The binder covers a patch of strands, loops and helix on its target, a molybdopterin synthase sulfur carrier subunit from Gammaproteobacteria, and reaches its C-terminal tail.

Target: MIKVLFFGRLGDIAGAEERKVSVPEQVRTVDDLRQLLGEDGEALAKALNEPQVMVAVNQDLVEWDHVFEDEDEVAFLPPVTGG

Starting antibody Fv: VH: QVQLVQSGAEVKKPGASVKVSCKASGYTFTRYFISWVRQAPGQGLEWMGVIVGKIPLHYAQKLQGRVTMTTDTSTSTAYMELRSLRSDDTAVYYCARDTGYGLDVWGQGTTVTVSS VL: DIQMTQSPSSLSASVGDRVTITCRASEDISDYLSWYQQKPGKAPKLLIYAADKLQTGVPSRFSGSGSGTDFTLTISSLQPEDFATYYCQQNYSPITFGQGTKLEIK

Co-folded model of the target and the binder:
């Protein structure tokens, strides 16, 4: 189980500020998780793939190829800062 | 109700530092960003940087090296420290909650005057 | 940084007028545009977010439009409390504000 947080506008688009997610074995990176979550609908897929969206794992900013572990907290941050 | 309450006005000399506090209430502090914005007398709004939780995400390029943003999550309080003050740092300093849509709740502002 | 240019820098209008203020981004910012109202001595107030969405508690005479680089704030029937300075702001990359548009009573 992974806790997923959607900050700001991403929460409105996702329909929740927080989800508990069971991930398939092949979903290993935060980029894989982003793609899995985007399967819920076109709006969320588009929003999570905006160029300036950032991701944090356990309150540390990470790159999209970061491999998360079970029980991690993964947060998606909308474009507020740019890169 | 969501509220941001800032510390009081400051008068400083050039070369000094100032630290402005911003206490949040009415929402889950760690789930939203805090941006700091300043406004010199008679001028427009200038964004200074943004922080979420313990993570300062970005500082405005102009202020790199002079600004530090921190939070105390146990008290739901954000801080902005500006060092090596100059007369052109005289401004009203605002904290604002950032939802990713925009700055939806603003503090009342803190006047910082830098004069010799 | 993305530059935001507002037009006009100031205008005079009468109560009941329809007022239009424009904002241009130096590069494509999609719909990552908000509008703020600021009265003297007060903090800015969010009016419009995501280019065209009205913030809760803001009167329906305010509306926004546009996408990409060109955006418009419209006040359909100006009220006495609407005389203020208006700012656009992008949040596609590091936040920048337009220089402001001062709306004065005629």
């Amino acid at each position: 189980m992974i806790k997923v947080l959607f900050f700001g506008r991403l929460g409105d688009i996702a329909g929740a500020e927080e989800r508990k997610v069971s991930v398939p074995e092949q979903v290993r990176t935060v980029d894989d998780l982003r793609q899995l979550l985007g399967e819920d609908g076109e709006a969320l897929a588009k929003a999570l793939n905006e160029p300036q969206v950032m991701v944090a794992v356990n309150q540390d900013l990470v790159e999209w190829d970061h491999v998360f572990e079970d029980e991690d907290e993964v947060a998606f941050l909308p474009p507020v800062t740019g890169g | 109700q969501v509220q941001l309450v800032q510390s009081g006005a400051e008068v400083k000399k050039p070369g000094a530092s100032v630290k402005v506090s911003c206490k949040a209430s009415g929402y889950t502090f760690t789930r939203y960003f805090i941006s700091w914005v300043r406004q010199a007398p008679g001028q427009g709004l200038e964004w200074m940087g943004v922080i979420v939780g313990k993570i300062p995400l970005h500082y405005a390029q102009k202020l790199q090296g002079r600004v530090t943003m921190t939070t105390d999550t146990s008290t739901s309080t954000a801080y902005m420290e500006l060092r090596s003050l100059r007369s052109d740092d005289t401004a009203v300093y605002y904290c604002a909650r950032d939802t990713g849509y925009g700055l939806d709740v603003w503090g009342q502002g803190t006047t910082v005057t830098v004069s010799s | 940084d993305i530059q935001m240019t507002q037009s006009p820098s100031s205008l005079s209008a009468s109560v009941g007028d329809r007022v239009t203020i424009t904002c241009r981004a130096s590069e494509d910012i999609s719909d990552y545009l908000s509008w703020y109202q600021q009265k003297p001595g007060k903090a800015p107030k969010l009016l419009i977010y995501a280019a065209d969405k009205l913030q809760t508690g803001v009167p329906s005479r305010f509306s926004g439009s546009g996408s990409g680089t060109d955006f418009t704030l419209t006040i359909s029937s100006l009220q006495p409390e609407d005389f203020a300075t208006y700012y656009c702001q992008q949040n596609y990359s590091p936040i920048t504000f337009g220089q402001g548009t001062k709306l004065e009573i005629k």

All structures and binding effects here are computed, not measured. Each chain is numbered sequentially, and residues labelled heavy-chain or light-chain belong to the antibody. Each step makes one or more swaps in the template, the best design so far.

## Step 1: CDR-L3

Problem: Where does light-chain S93L/P94E stand against the template in predicted binding?

Solution: About level, so the template stays. Leucine rests against target G82, which serine only grazed, while glutamate loosens proline's contact with target T81. Heavy-chain W47 also reaches T81. These gains and losses may cancel.

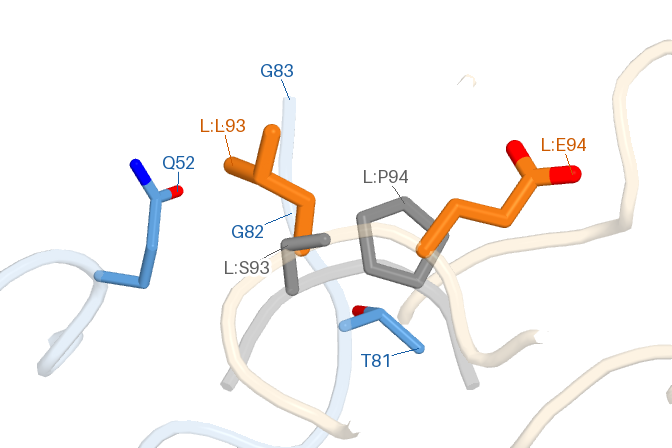
Light-chain S93L/P94E near target T81, G82 and G83, with old side chains gray, new ones orange and target residues blue. Only one of the repeated predictions is pictured each time, with dashes for its possible hydrogen bonds; only those that persist from model to model count as bonds in the text.

## Step 2: CDR-L3

Problem: Is predicted binding gained or reduced with light-chain S93Y?

Solution: Reduced, and the swap is dropped. Serine lay lightly against target V80, T81 and G82. The variant cannot be placed reliably, so crowding of the tail by the ring is only a guess.

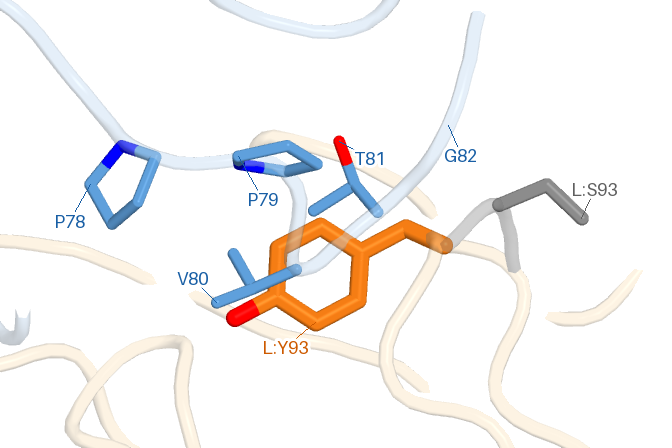
Light-chain S93Y, laid onto the earlier pose, near target V80, T81 and G82.

## Step 3: CDR-L1

Problem: How does light-chain Y32E change modelled binding?

Solution: It erodes binding and is discarded. Tyrosine lay against target R9 and P79. The variant's pose is uncertain, but a charge complementary to R9 seems a poor substitute for the ring's broad surface.

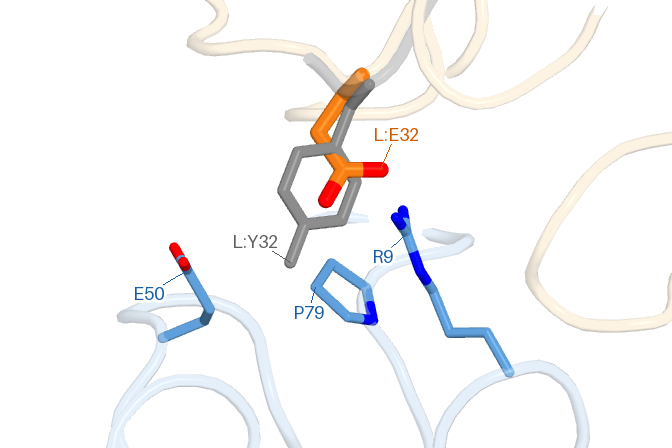
Light-chain Y32E, laid onto the earlier pose, near target R9 and P79.

## Step 4: CDR-L3

Problem: Is light-chain Y92K/P94Y predicted to be affinity-enhancing, affinity-reducing or affinity-neutral?

Solution: Affinity-enhancing, and it becomes the template. Position 92 gives up faint contact with target Q52 and G82, while position 94 moves from target T81 to V80. The pose shifts: T81 leaves heavy-chain V50, meets heavy-chain F33 and hydrogen-bonds with heavy-chain D98. The tail may sit better, though this step cannot credit either swap alone.

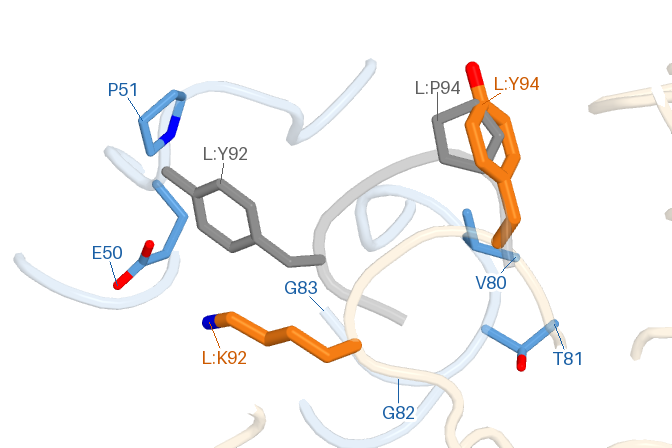
Light-chain Y92K/P94Y near target V80, T81, G82 and G83.

## Step 5: CDR-H2 and CDR-H3

Problem: Heavy-chain V50E/D98S: keep or toss, going by predicted binding?

Solution: Toss; binding worsens. Glutamate, like valine, only skims target V80 and T81, and serine loses aspartate's hydrogen bond to T81. Either that loss or a charge beside nonpolar V80 could be responsible.

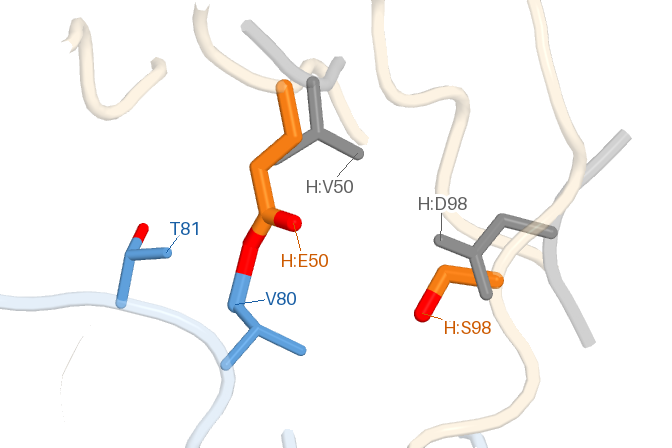
Heavy-chain V50E/D98S near target V80 and T81.

## Step 6: CDR-H3

Problem: Where does heavy-chain G100D stand against the template in computed binding?

Solution: Ahead, so it is carried forward. Glycine hardly met the target, whereas aspartate fits against target G8, R9 and P78 and hydrogen-bonds to the R9 backbone. This apparently outweighs the contacts lost between heavy-chain D98 and target T81 and between light-chain Y32 and target G82.

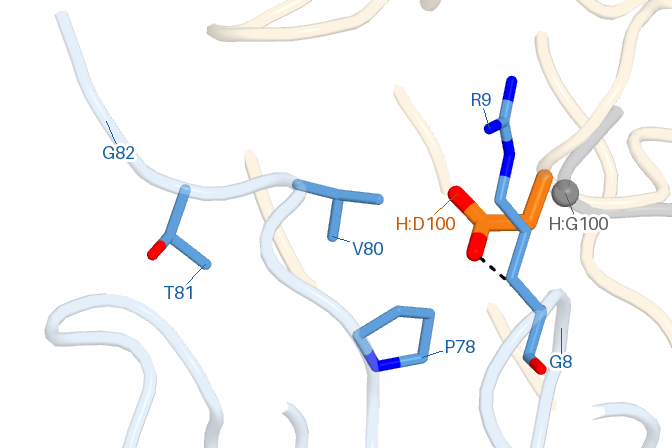
Heavy-chain G100D near target G8, R9 and P78.

## Step 7: CDR-L3

Problem: Is predicted binding gained or reduced with light-chain S93M/Y94F?

Solution: Neither; it is about the same, and the template stands. Methionine presses on target G82, which serine only brushed. Phenylalanine stays against target T81 but loses tyrosine's hydrogen bond to that backbone and its contact with G82. One swap may offset the other.

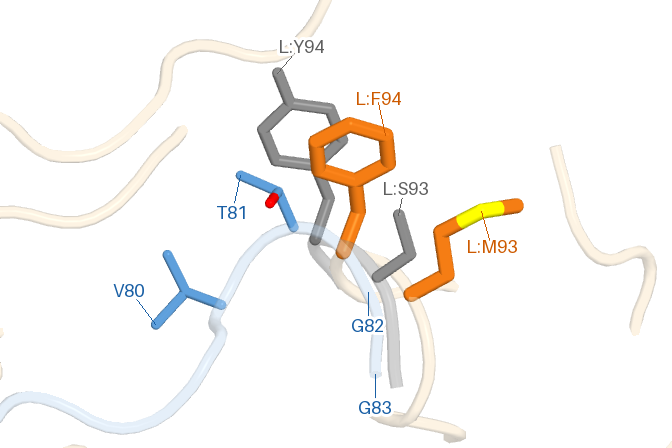
Light-chain S93M/Y94F near target V80, T81, G82 and G83.

## Step 8: CDR-H2

Problem: How does heavy-chain H58A change modelled binding?

Solution: It boosts binding and joins the template. Histidine touched target T81 and hydrogen-bonded to its backbone; alanine meets target V80 instead. V80 also gains contact with heavy-chain V50 and a backbone-to-backbone hydrogen bond with light-chain Y94. The smaller side chain probably lets the tail settle in.

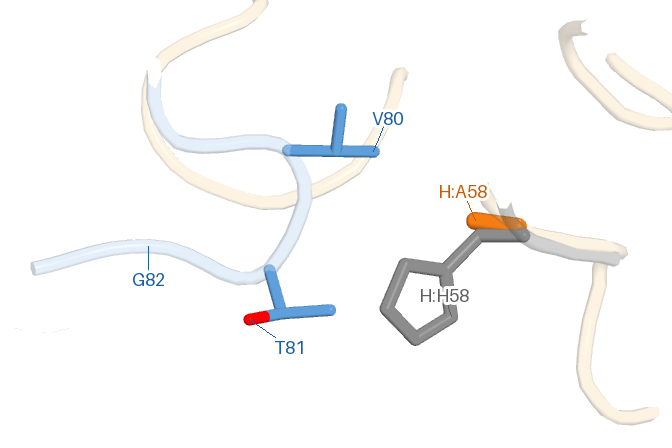
Heavy-chain H58A near target V80, T81 and G82.

## Step 9: CDR-H1

Problem: How would you categorise the predicted effect of heavy-chain R31I on affinity?

Solution: Strongly affinity-reducing, so it is rejected. Arginine lies along target L5 and forms a salt bridge with target E18. Isoleucine, shorter and uncharged, does neither and merely grazes target F7 and E17.

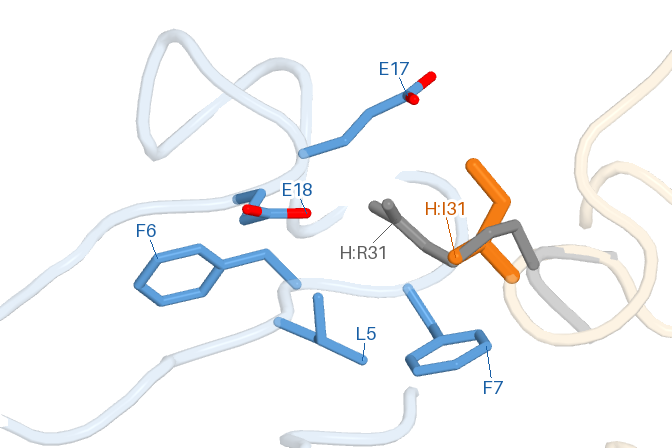
Heavy-chain R31I near target L5, F7, E17 and E18.

## Step 10: CDR-H3

Problem: Heavy-chain D100S: keep or toss, on computed binding?

Solution: Toss; binding worsens sharply. Serine retains the contact with target G8 and the hydrogen bond to the target R9 backbone but misses target P78. Heavy-chain K54 also leaves target Q59, while heavy-chain F33 gains target V80. The hydrogen bond alone seems insufficient; aspartate's size, or its charge near R9, probably matters.

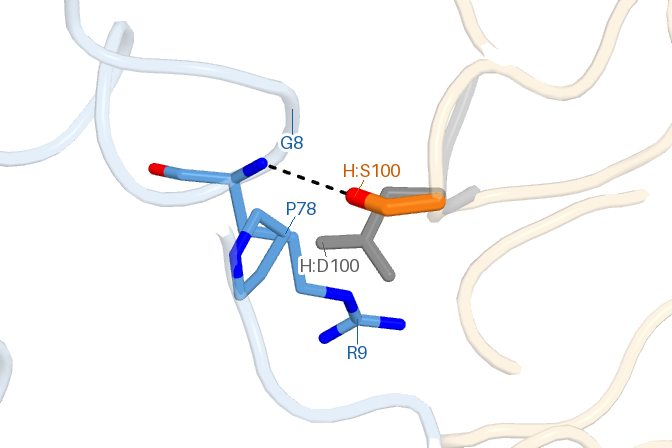
Heavy-chain D100S near target G8, R9 and P78.

## Step 11: CDR-H2

Problem: Where does heavy-chain K54N/I55L stand against the template in predicted binding?

Solution: Roughly level, and it is not adopted. Asparagine loses lysine's contact with target Q59, while leucine covers target Q59 and L61 as isoleucine did. Either aliphatic shape appears to suit this spot.

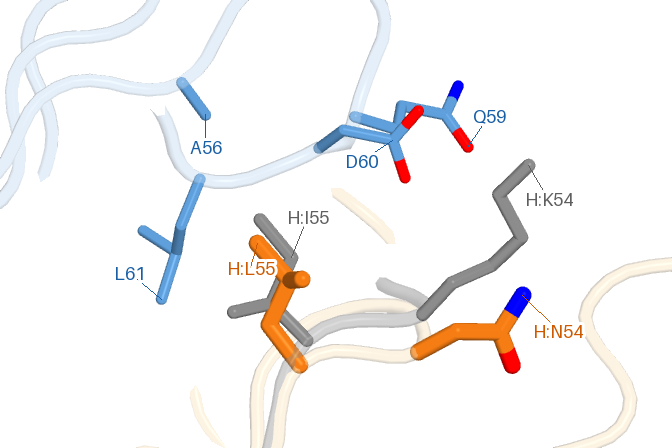
Heavy-chain K54N/I55L near target Q59, D60 and L61.

## Step 12: CDR-H2

Problem: Is modelled binding gained or reduced with heavy-chain L57W?

Solution: Greatly reduced, so leucine stays. Tryptophan keeps leucine's contacts with target M54 and V80 and adds target L61 and L77, but heavy-chain V50 loses V80. Despite touching more, the bulky ring may disturb the seating of the tail.

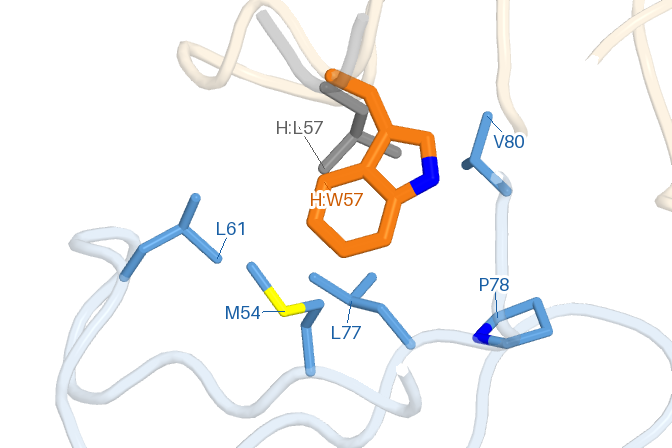
Heavy-chain L57W near target M54, L61, L77 and V80.

## Step 13: CDR-H3

Problem: How does heavy-chain Y101I change predicted binding?

Solution: It erodes binding severely and is discarded. Tyrosine lies against the target's helical R9 and D12 and hydrogen-bonds to D12, which isoleucine scarcely reaches. R9 trades its salt bridge with light-chain D31 for one with heavy-chain D100 and bonds to the light-chain N91 backbone, while heavy-chain I55 leaves target Q59. The new bonds apparently cannot replace the ring and hydroxyl.

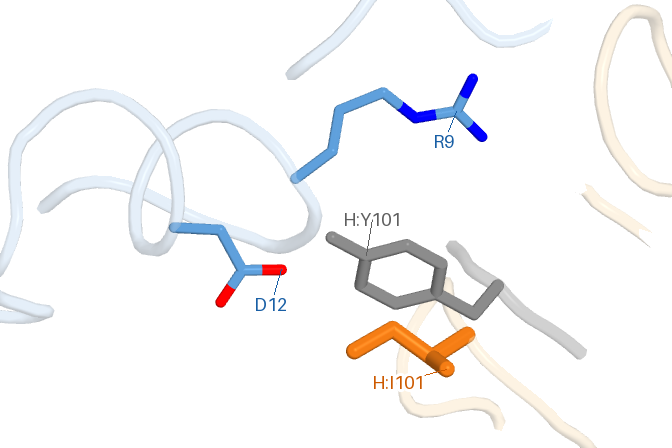
Heavy-chain Y101I near target R9 and D12.

## Step 14: CDR-H1

Problem: Is heavy-chain R31F expected to enhance affinity, reduce it or be neutral?

Solution: It reduces affinity and is dropped. Phenylalanine only skims target L5, F7, E17 and E18, and heavy-chain K54 loses target Q59. As with isoleucine, the E18 salt bridge disappears, suggesting that nonpolar bulk cannot stand in for a long, positive side chain.

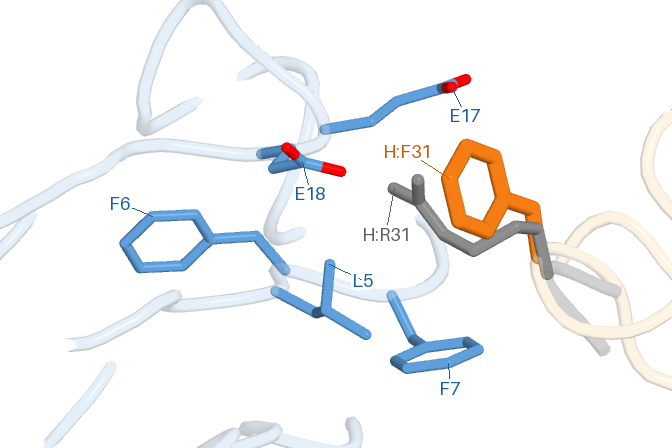
Heavy-chain R31F near target L5, F7, E17 and E18.

## Step 15: CDR-H3

Problem: Heavy-chain T99A: keep or toss, going by modelled binding?

Solution: Toss; binding is far worse. Both residues just brush target G8, so direct contact does not explain it. However, heavy-chain Y101 loses its contact with target R9 and its hydrogen bond to target D12, and heavy-chain K54 leaves target Q59. Threonine may brace the loop that positions Y101.

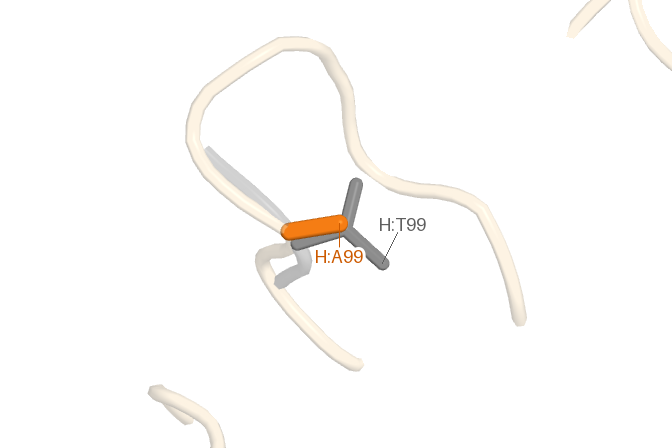
Heavy-chain T99A, with no target residue close enough to be drawn.

## Step 16: CDR-L3

Problem: Where does light-chain K92Y stand against the template in computed binding?

Solution: About level, so lysine remains. Both side chains lightly touch target G82 and G83, and tyrosine also grazes target V80. Since this reversal changes little, the gain in step 4 probably came mainly from light-chain P94Y.

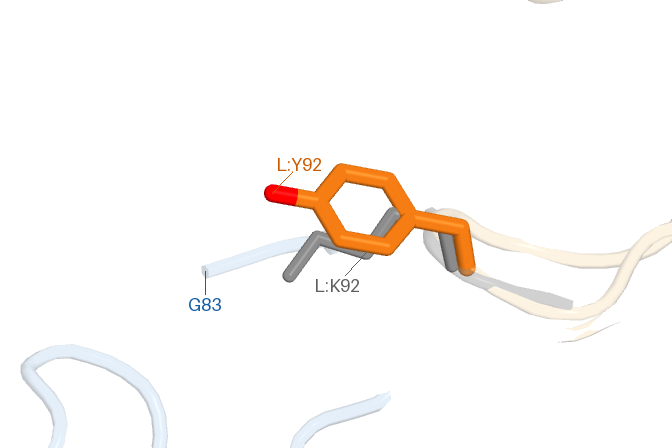
Light-chain K92Y near target G83.

## Step 17: CDR-H3

Problem: Is predicted binding gained or reduced with heavy-chain D100F?

Solution: Heavily reduced, and aspartate stays. Phenylalanine retains target G8 and P78 and adds target P79 and V80, but cannot hydrogen-bond to the target R9 backbone. Heavy-chain V50 loses V80, although light-chain S93 gains a bond to the target G82 backbone. With the serine result, this suggests the site needs aspartate's combination of fit and polarity.

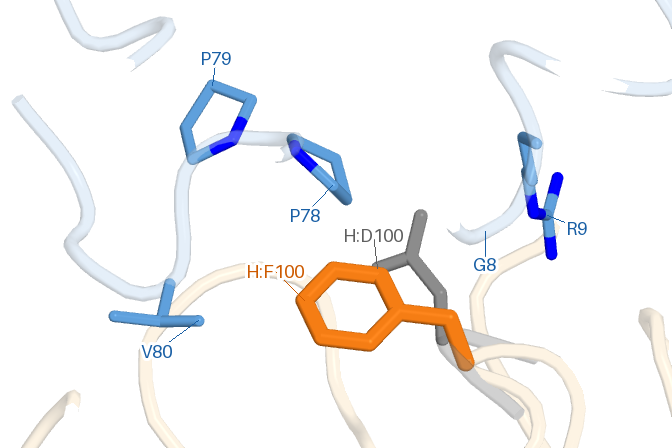
Heavy-chain D100F near target G8, R9, P78, P79 and V80.

## Step 18: CDR-H2

Problem: How does heavy-chain K54T change modelled binding?

Solution: It leaves binding much as it is, and the template stands. Threonine has only a light touch on target Q59, where lysine rested, and light-chain S93 gains a hydrogen bond to the target G82 backbone. As in step 11, the lysine contact looks dispensable.

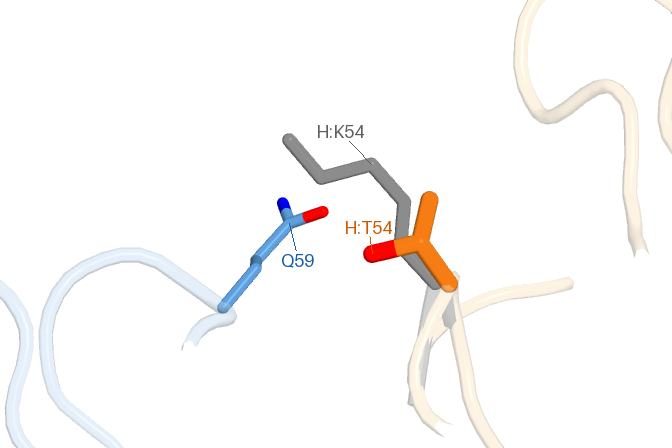
Heavy-chain K54T near target Q59.

## What the target asks of a binder

The best design carries light-chain Y92K/P94Y and heavy-chain H58A/G100D. It is predicted to bind far better than the start, with a confidently modelled interface.

Final design: VH: QVQLVQSGAEVKKPGASVKVSCKASGYTFTRYFISWVRQAPGQGLEWMGVIVGKIPLAYAQKLQGRVTMTTDTSTSTAYMELRSLRSDDTAVYYCARDTDYGLDVWGQGTTVTVSS VL: DIQMTQSPSSLSASVGDRVTITCRASEDISDYLSWYQQKPGKAPKLLIYAADKLQTGVPSRFSGSGSGTDFTLTISSLQPEDFATYYCQQNKSYITFGQGTKLEIK

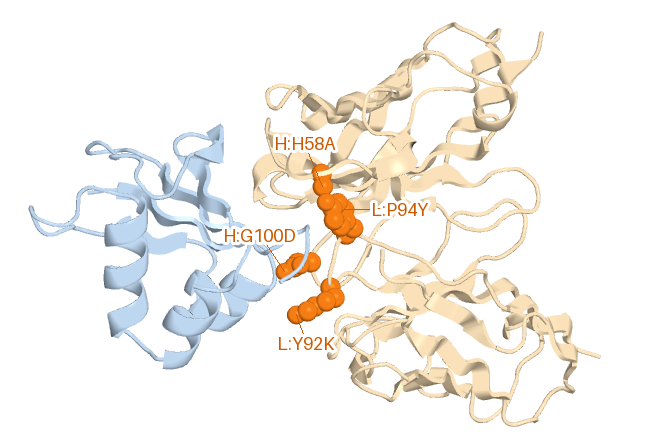
The final complex, target pale blue and binder pale orange, with side chains that differ from the start as orange spheres.

Around target G8, R9 and D12, the predictions favor heavy-chain D100 and Y101 for their close fit and hydrogen bonds, with heavy-chain T99 as likely support. Light-chain Y32 and D31 offer R9 a ring and a negative charge. At target L5 and E18, they favor a long, positive heavy-chain R31, while heavy-chain F33 and V52 provide nonpolar cover for target F7.

At the target's V80 and T81, they favor an aromatic light-chain residue 94, a small heavy-chain A58 and moderate aliphatic side chains at heavy-chain 50 and 57. Heavy-chain 54 and light-chain 92 appear tolerant.

The predictions argue against large rings at heavy-chain 57 and 100 or light-chain 93, nonpolar replacements for heavy-chain R31, and trimming heavy-chain T99, D100 or Y101. Extra contact is a poor trade when it unseats the tail or costs a well-placed polar interaction.